The target is a DUF371 domain-containing protein from a Candidatus Woesearchaeota archaeon.

Target sequence: MRFSFNCYGHENVLSRHRNTIEFTKDKELSKDGDCIIGVNADFDSRKLIAFVDNVERIKIVMKVEDLTEEFFAQINKDFNDSHEIVFRITEFKSFRTLGIKATKAAKDIDKELVEKMKNPDAKMNVIFEAVE

Starting antibody Fv, with VH and VL each numbered sequentially: VH: QVQLQQSDAELVKPGASVKISCKASGYISTPYYMHWVKQKPEQGLEWIGYIDMDKGSTKYNEKFKGKATLTADKSSSTAYMQLNSLTSEDSAVYFCKMTWLNYWGQGTTLTVSS VL: DIVMTQSQKFMSTSLGNRVSVTCKASQNVVRFIAWFQQKPGQSPKTLIYSVSSRASGVPDRFTGSGSGTDFTLTINNVQSEDLAEYFCQQDLGNLLTFGGGTKLEIK

Predicted starting complex, target first:
């Protein structure tokens, strides 16, 4: 059981945040947004919310060209946002938090992948896979 | 405990503008949206829009685009709704509502004199 | 837009009885439904959120149930202070719509 979407790079992608990873539908990104790894995300929020309704844990796969990064998170069943997807290594939750107890934060993402995401034309395929 | 305190009732003339405030007090540990809701007698509740109290971004019900403008002062935890070009159809009670914790303000009655 | 329908606009009951207020969504709202109580001249008060979670300070005689598109607020052992109007609300994706309301009378 899988859910997927695309997002894009931005010159201000830093991916340095110690606790979170974020995907956003916003087109703009300042350097203060150091948890964001992709912008212009094209996920359908209602389909995403329906996908996670019966899911406890997911594997997150991020693909850019020939590079792949992976991590795991527990689903926050109270996730309910139309613009942002946030993963946190802690148990802290907000309405934007899709996953908690994530196995990686933004600072842990493969630096070669992060470098490619500084190009606004870079396209990242993001895949959520349900894990038993 | 969170409380939402709205500004006092307003009596205004047609064509004027009004700005209604909603101040959140108490401990709020998460980002949240502040929603605005209109209630006319016997017409139920209508969603106007929200403002992200952290980022300042807004979303409006299409019916209220051009009528309502939502702003926020993050440092004082206060949301504002400005209503423009007032008519008698704007006479209503207006509520602020916090999304995550489901708290409601006490309401602000707007009367547009005809 | 997701339309929320409360087909019963008025309900009448006696003290101690059990009543059920229904709400139907035009689309699957997953679990993103809440119930509010509003007494005349007052702001709405949250009773139930996430289908069945009771808000702080709400008596356990208020219960919520349902899934997908069909939801119910049940009031057990109705008390005189339960005279009010009851609204459902969906907030899937933080876009809000409300049911038309059900006025509860105590005869």
């Amino acid at each position: 059981m899988r859910f997927s979407f695309n997002c894009y790079g931005h010159e201000n992608v830093l991916s340095r945040h110690r606790n979170t990873i974020e995907f956003t539908k916003d087109k703009e990104l300042s350097k203060d947004g150091d948890c964001i790894i992709g912008v212009n995300a094209d996920f359908d929020s209602r389909k995403l919310i329906a996908f996670v309704d019966n899911v406890e844990r997911i594997k997150i796969v991020m693909k850019v060209e020939d590079l792949t990064e992976e991590f795991f998170a527990q689903i926050n069943k109270d996730f309910n946002d139309s613009h942002e997807i946030v993963f946190r290594i802690t148990e802290f939750k907000s309405f934007r938090t899709l996953g908690i107890k994530a196995t990686k934060a933004a600072k842990d993402i493969d630096k070669e992948l992060v470098e490619k995401m500084k190009n606004p034309d870079a396209k990242m395929n993001v895949i959520f896979e349900a894990v038993e | 405990q969170v409380q939402l305190q709205q500004s006092d009732a307003e009596l205004v003339k047609p064509g004027a503008s009004v700005k209604i405030s909603c101040k959140a007090s108490g401990y709020i540990s998460t980002p949240y949206y502040m929603h605005w809701v209109k209630q006319k007698p016997e017409q139920g509740l209508e969603w106007i829009g929200y403002i992200d109290m952290d980022k300042g971004s807004t979303k409006y019900n299409e019916k209220f685009k051009g009528k309502a403008t939502l702003t926020a002062d993050k440092s004082s935890s206060t949301a504002y709704m400005q209503l423009n070009s007032l008519t008698s159809e704007d006479s209503a009670v207006y509520f602020c509502k916090m999304t995550w914790l489901n708290y409601w303000g006490q309401g602000t009655t707007l009367t547009v004199s005809s | 837009d997701i339309v929320m329908t409360q087909s019963q606009k008025f309900m009448s009951t006696s003290l101690g009885n059990r009543v059920s207020v229904t709400c139907k969504a035009s689309q699957n709202v997953v679990r993103f439904i809440a119930w509010f109580q509003q007494k005349p001249g007052q702001s709405p008060k949250t009773l139930i959120y996430s289908v069945s979670s009771r808000a702080s300070g709400v008596p356990d005689r208020f219960t919520g149930s349902g899934s997908g598109t069909d939801f119910t607020l049940t009031i057990n052992n109705v008390q005189s202070e339960d005279l009010a109007e009851y609204f459902c609300q969906q907030d899937l994706g933080n876009l809000l719509t409300f049911g038309g309301g059900t006025k509860l009378e105590i005869k």

All structures and outcomes here come from computation, and none has been measured.

## Variant 1: VL 30

Problem: Can I order tyrosine in place of VL Val30 without worrying about losing predicted binding?

Solution: Yes, binding is predicted to improve. In CDR-L1, valine packs against Ile49 and Asp53 on a target helix. Tyrosine keeps both and reaches Ala50, so its broad ring probably covers the helix better. VL Arg31 also gains a salt bridge to target Asp78. This variant becomes the parent.

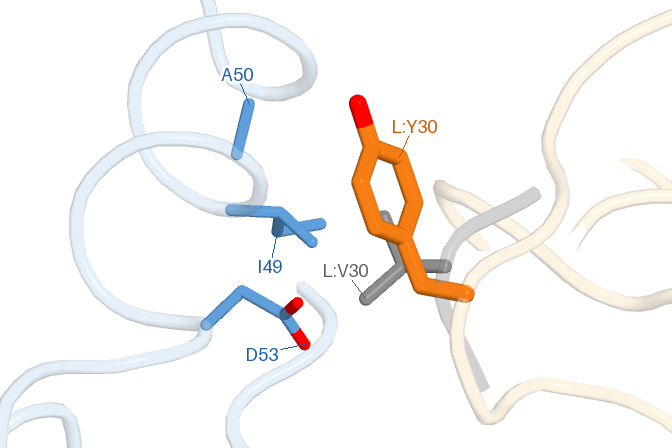
Tyrosine in place of VL Val30 beside target Ile49, Ala50 and Asp53, with the old side chain gray, the new one orange and target residues blue. Throughout, dashed lines are the polar contacts of just the one model drawn; the text counts only contacts that most of the models share.

## Variant 2: VH 31, 54, 99 and VL 94

Problem: Would aspartate in place of VH Pro31, leucine in place of VH Asp54, asparagine in place of VH Thr99 and glutamine in place of VL Asn94 be worth keeping?

Solution: Yes, predicted binding improves. VH 31 trades packing on target Ser94 and Phe95 for a salt bridge to target Arg96, while VH 54 gives up its bridge to that arginine. VH 99 loosens against target Phe95, and VL 94 still hydrogen-bonds to the backbone of target Asn80. The relocated charge may help, but no mutation can be credited alone. All four enter the parent.

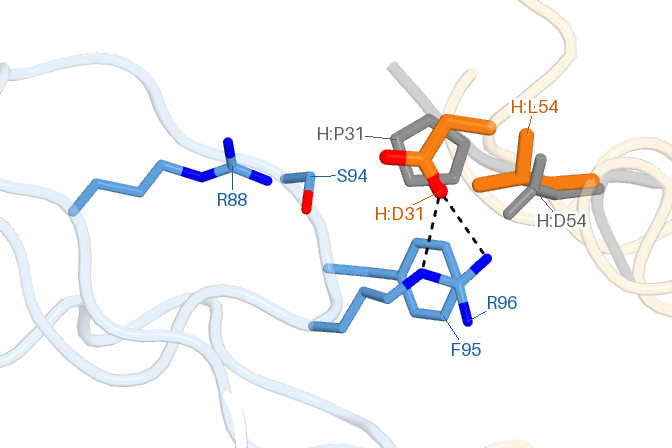
Aspartate in place of VH Pro31 and leucine in place of VH Asp54, near target Arg88, Ser94, Phe95 and Arg96.

## Variant 3: VH 33, 52 and VL 32, 92

Problem: Which is predicted to bind more strongly, the parent or a variant with methionine in place of VH Tyr33, tryptophan in place of VH Asp52, glutamine in place of VL Phe32 and asparagine in place of VL Leu92?

Solution: The parent is predicted to bind far more strongly. The variant cannot be placed reliably on the target, so its contacts are unknown. In the parent, the VH pair engages target Asp81, Phe95 and Arg96, and both VL residues pack on target Ile49. Disturbing both patches together may be too much.

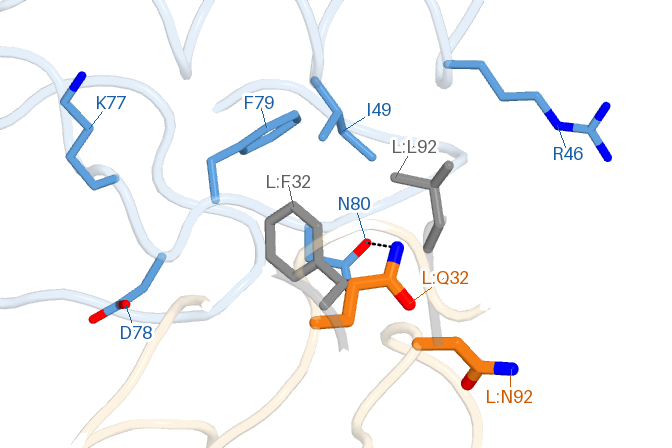
Glutamine in place of VL Phe32 and asparagine in place of VL Leu92, near target Ile49, Phe79 and Asn80.

## Variant 4: VH 30, 100 and VL 30, 31

Problem: How is modelled binding affected by asparagine in place of VH Thr30, glutamate in place of VH Trp100, phenylalanine in place of VL Tyr30 and lysine in place of VL Arg31?

Solution: Predicted binding is essentially unaltered, and the parent stays. VH 30 has no lasting contact either way, and VH 100 keeps target Phe95 but loses Ser94. Both VL positions lose target Asp53, though the lysine pairs with target Asp78. Retaining a ring and a positive charge may preserve what matters, or gains and losses may cancel.

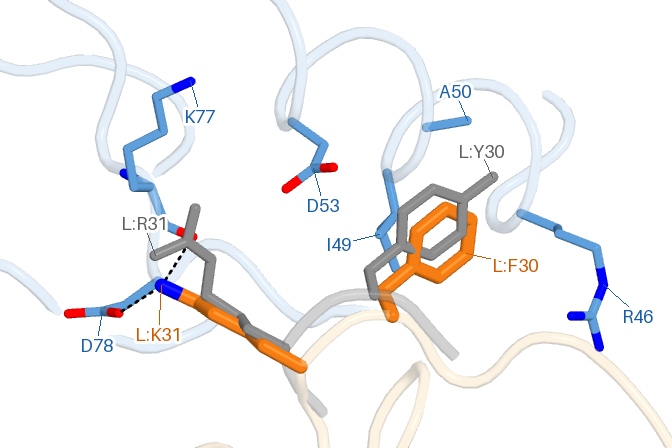
Phenylalanine in place of VL Tyr30 and lysine in place of VL Arg31, near target Ile49, Ala50, Asp53, Lys77 and Asp78.

## Variant 5: VH 33

Problem: Can I safely order asparagine in place of VH Tyr33?

Solution: Yes, binding is expected to hold steady. This CDR-H1 position loses its hydrogen bond to target Asp81 but still packs on Phe95. Nearby, VH Asp31 gains bonds to target Arg88 and Ser94, which may compensate. The parent is unchanged.

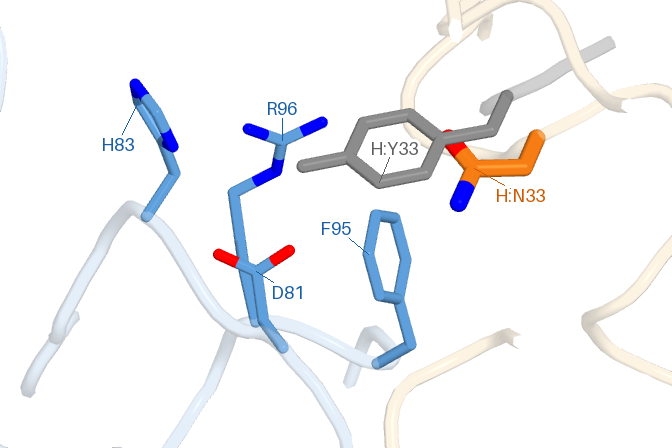
Asparagine in place of VH Tyr33, near target Asp81 and Phe95.

## Variant 6: VH 33

Problem: Would arginine in place of VH Tyr33 be worth keeping?

Solution: Not especially; predicted binding barely changes. Arginine turns the hydrogen bond with target Asp81 into a salt bridge and still packs on Phe95, but sits near the positive Arg96. Attraction and repulsion may offset each other. The parent keeps tyrosine.

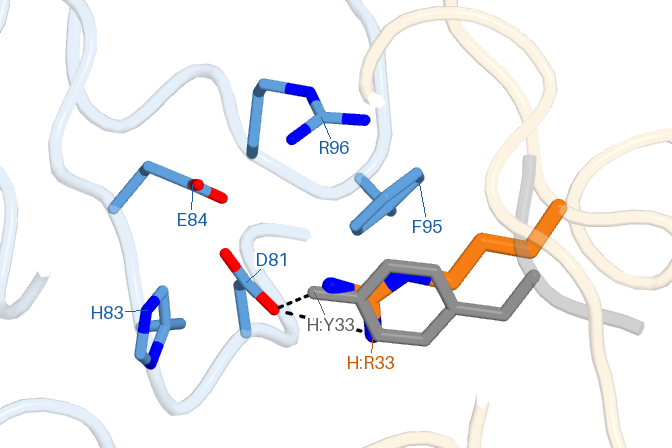
Arginine in place of VH Tyr33, near target Asp81, Phe95 and Arg96.

## Variant 7: VH 52

Problem: Which is expected to bind more strongly, the parent or a variant with tyrosine in place of VH Asp52?

Solution: The parent has the stronger predicted binding. The CDR-H2 salt bridge to target Arg96 becomes a hydrogen bond from a neutral side chain. Lost charge pairing, perhaps with awkward bulk, seems to outweigh the contacts gained elsewhere. Aspartate stays.

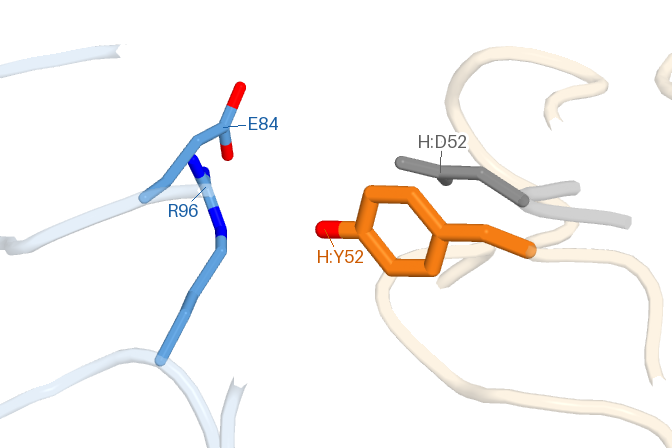
Tyrosine in place of VH Asp52, near target Glu84 and Arg96.

## Variant 8: VL 31

Problem: What is the effect of asparagine in place of VL Arg31?

Solution: It is strongly unfavourable, with predicted binding falling sharply. Arginine bridges to target Asp53 and packs along Lys77, whereas the shorter, neutral asparagine makes no lasting contact. VL Phe32 also loses target Phe79. Since lysine is tolerated within variant 4, length and positive charge probably matter here. Arginine stays.

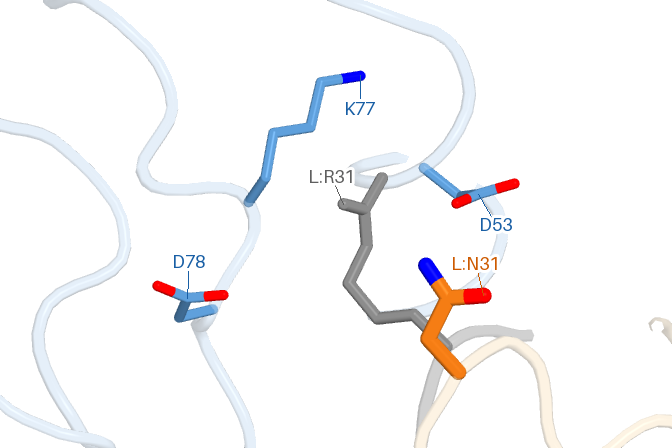
Asparagine in place of VL Arg31, near target Asp53, Lys77 and Asp78.

## Variant 9: VL 93

Problem: Can I order leucine in place of VL Gly93 without risking a loss of predicted binding?

Solution: Yes, predicted binding improves greatly. Glycine in CDR-L3 offers only a backbone hydrogen bond to target Asn80. Leucine keeps it and packs against target Ser45, Arg46, Ile49 and Ser82, apparently filling vacant space between helix and loop. VL Phe32 and VL Ser50 also gain contact with target Asp78. This variant becomes the parent.

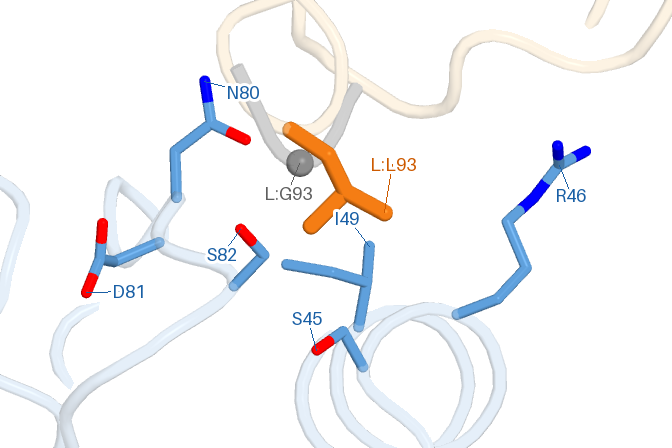
Leucine in place of VL Gly93, near target Ser45, Arg46, Ile49, Asn80 and Ser82.

## Variant 10: VH 99

Problem: Would threonine in place of VH Asn99 be worth keeping?

Solution: Not especially; computed binding hardly moves. Either residue only grazes target Phe95 from CDR-H3. This reversal suggests that VH 99 contributes little to the gain in variant 2. The parent keeps asparagine.

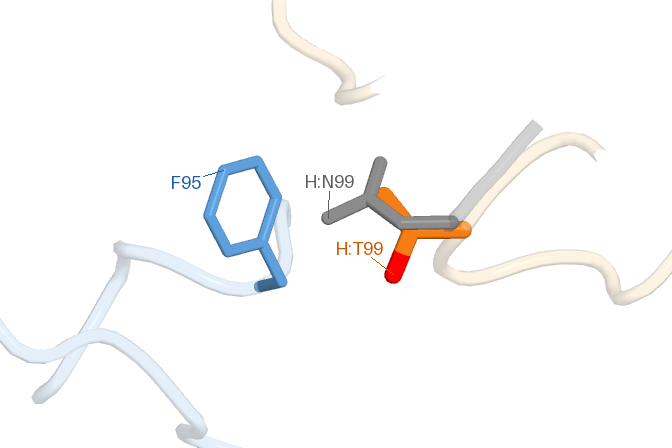
Threonine in place of VH Asn99, near target Phe95.

## Variant 11: VL 93

Problem: Which has the stronger computed binding, the parent or a variant with valine in place of VL Leu93?

Solution: The parent is predicted to be stronger. Valine keeps the backbone bond to target Asn80 and packs on Ser45 and Arg46, but misses Ile49 and Ser82. Being hydrophobic seems insufficient without leucine's reach, and leucine stays.

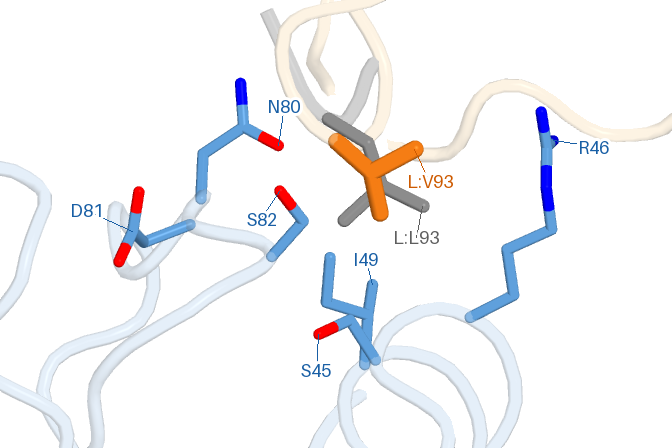
Valine in place of VL Leu93, near target Ser45, Arg46, Ile49, Asn80 and Ser82.

## Variant 12: VH 50, 52 and VL 30, 32

Problem: What is the effect of glutamate in place of VH Asp52 together with leucine in place of each of VH Tyr50, VL Tyr30 and VL Phe32?

Solution: It is unfavourable: predicted binding suffers. Glutamate preserves the bridge to target Arg96, and VH 50 loses only a faint touch on target His83. The VL leucines still reach target Ile49, but VL 30 loses target Asp53 and VL 32 loses target Asp78 and Phe79. Reduced aromatic coverage is a plausible cause, though it is not tested alone. The parent stands.

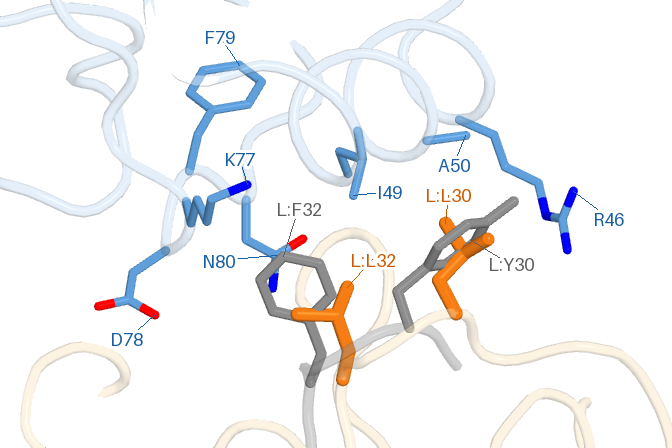
Leucines in place of VL Phe32 and VL Tyr30, near target Ile49, Ala50, Asp78, Phe79 and Asn80.

## Variant 13: VH 32

Problem: Can I safely order phenylalanine in place of VH Tyr32?

Solution: Yes, predicted binding holds steady. Both rings merely brush target Phe95, so the hydroxyl appears dispensable. The parent keeps tyrosine.

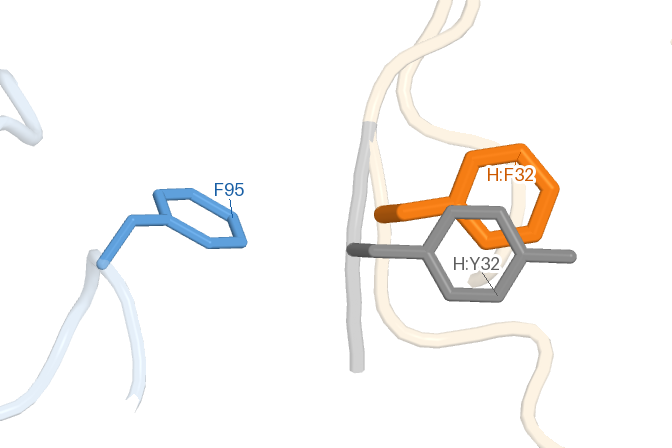
Phenylalanine in place of VH Tyr32, near target Phe95.

## Variant 14: VH 50

Problem: Would asparagine in place of VH Tyr50 be worth keeping?

Solution: Not especially; modelled binding is about the same. Tyrosine only skims target His83 and asparagine makes no lasting contact, so there is probably little to lose. The parent is retained.

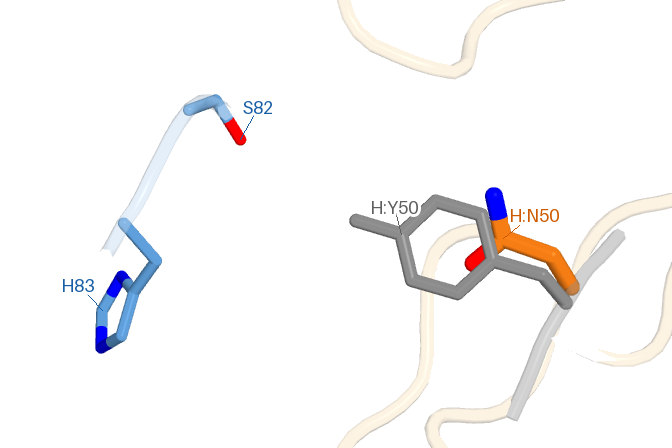
Asparagine in place of VH Tyr50, near target Ser82 and His83.

## What the target wants

The best design is variant 9, predicted to bind far better than the starting antibody. It carries VH Asp31, Leu54 and Asn99, and VL Tyr30, Leu93 and Gln94.

Final sequence: VH: QVQLQQSDAELVKPGASVKISCKASGYISTDYYMHWVKQKPEQGLEWIGYIDMLKGSTKYNEKFKGKATLTADKSSSTAYMQLNSLTSEDSAVYFCKMNWLNYWGQGTTLTVSS VL: DIVMTQSQKFMSTSLGNRVSVTCKASQNVYRFIAWFQQKPGQSPKTLIYSVSSRASGVPDRFTGSGSGTDFTLTINNVQSEDLAEYFCQQDLLQLLTFGGGTKLEIK

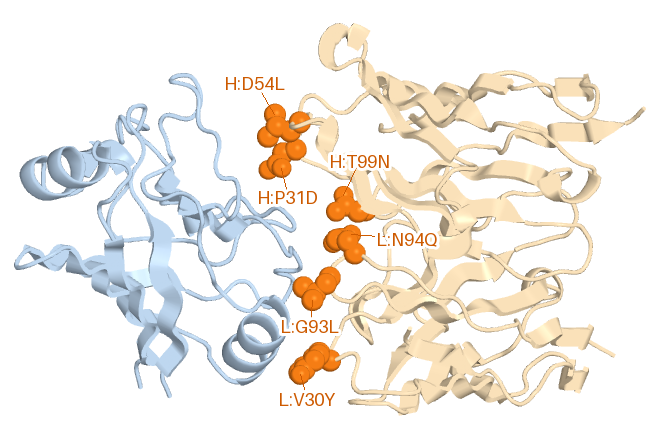
The final complex, with the target pale blue, the binder pale orange and side chains that differ from the start as orange spheres.

The predictions favor close packing around target Ile49, with leucine at VL 93, an aromatic ring at VL 30 and, less certainly, phenylalanine at VL 32. They also favor a long, positive side chain at VL 31, within reach of target Asp53 or Asp78. Backbone hydrogen bonds tie CDR-L3 to target Asn80.

On the VH side, they favor aspartate at VH 52 facing target Arg96, with VH Asp31 a likely additional partner. VH 33 and VH 100 pack on target Phe95 but seem more adaptable, and VH 32, 50 and 99 tolerate the single substitutions tried.

The changes to avoid, by these predictions, are shortening VL Leu93, putting a short neutral residue at VL 31, replacing VH Asp52 with a bulky neutral ring, and stripping several packing side chains at once.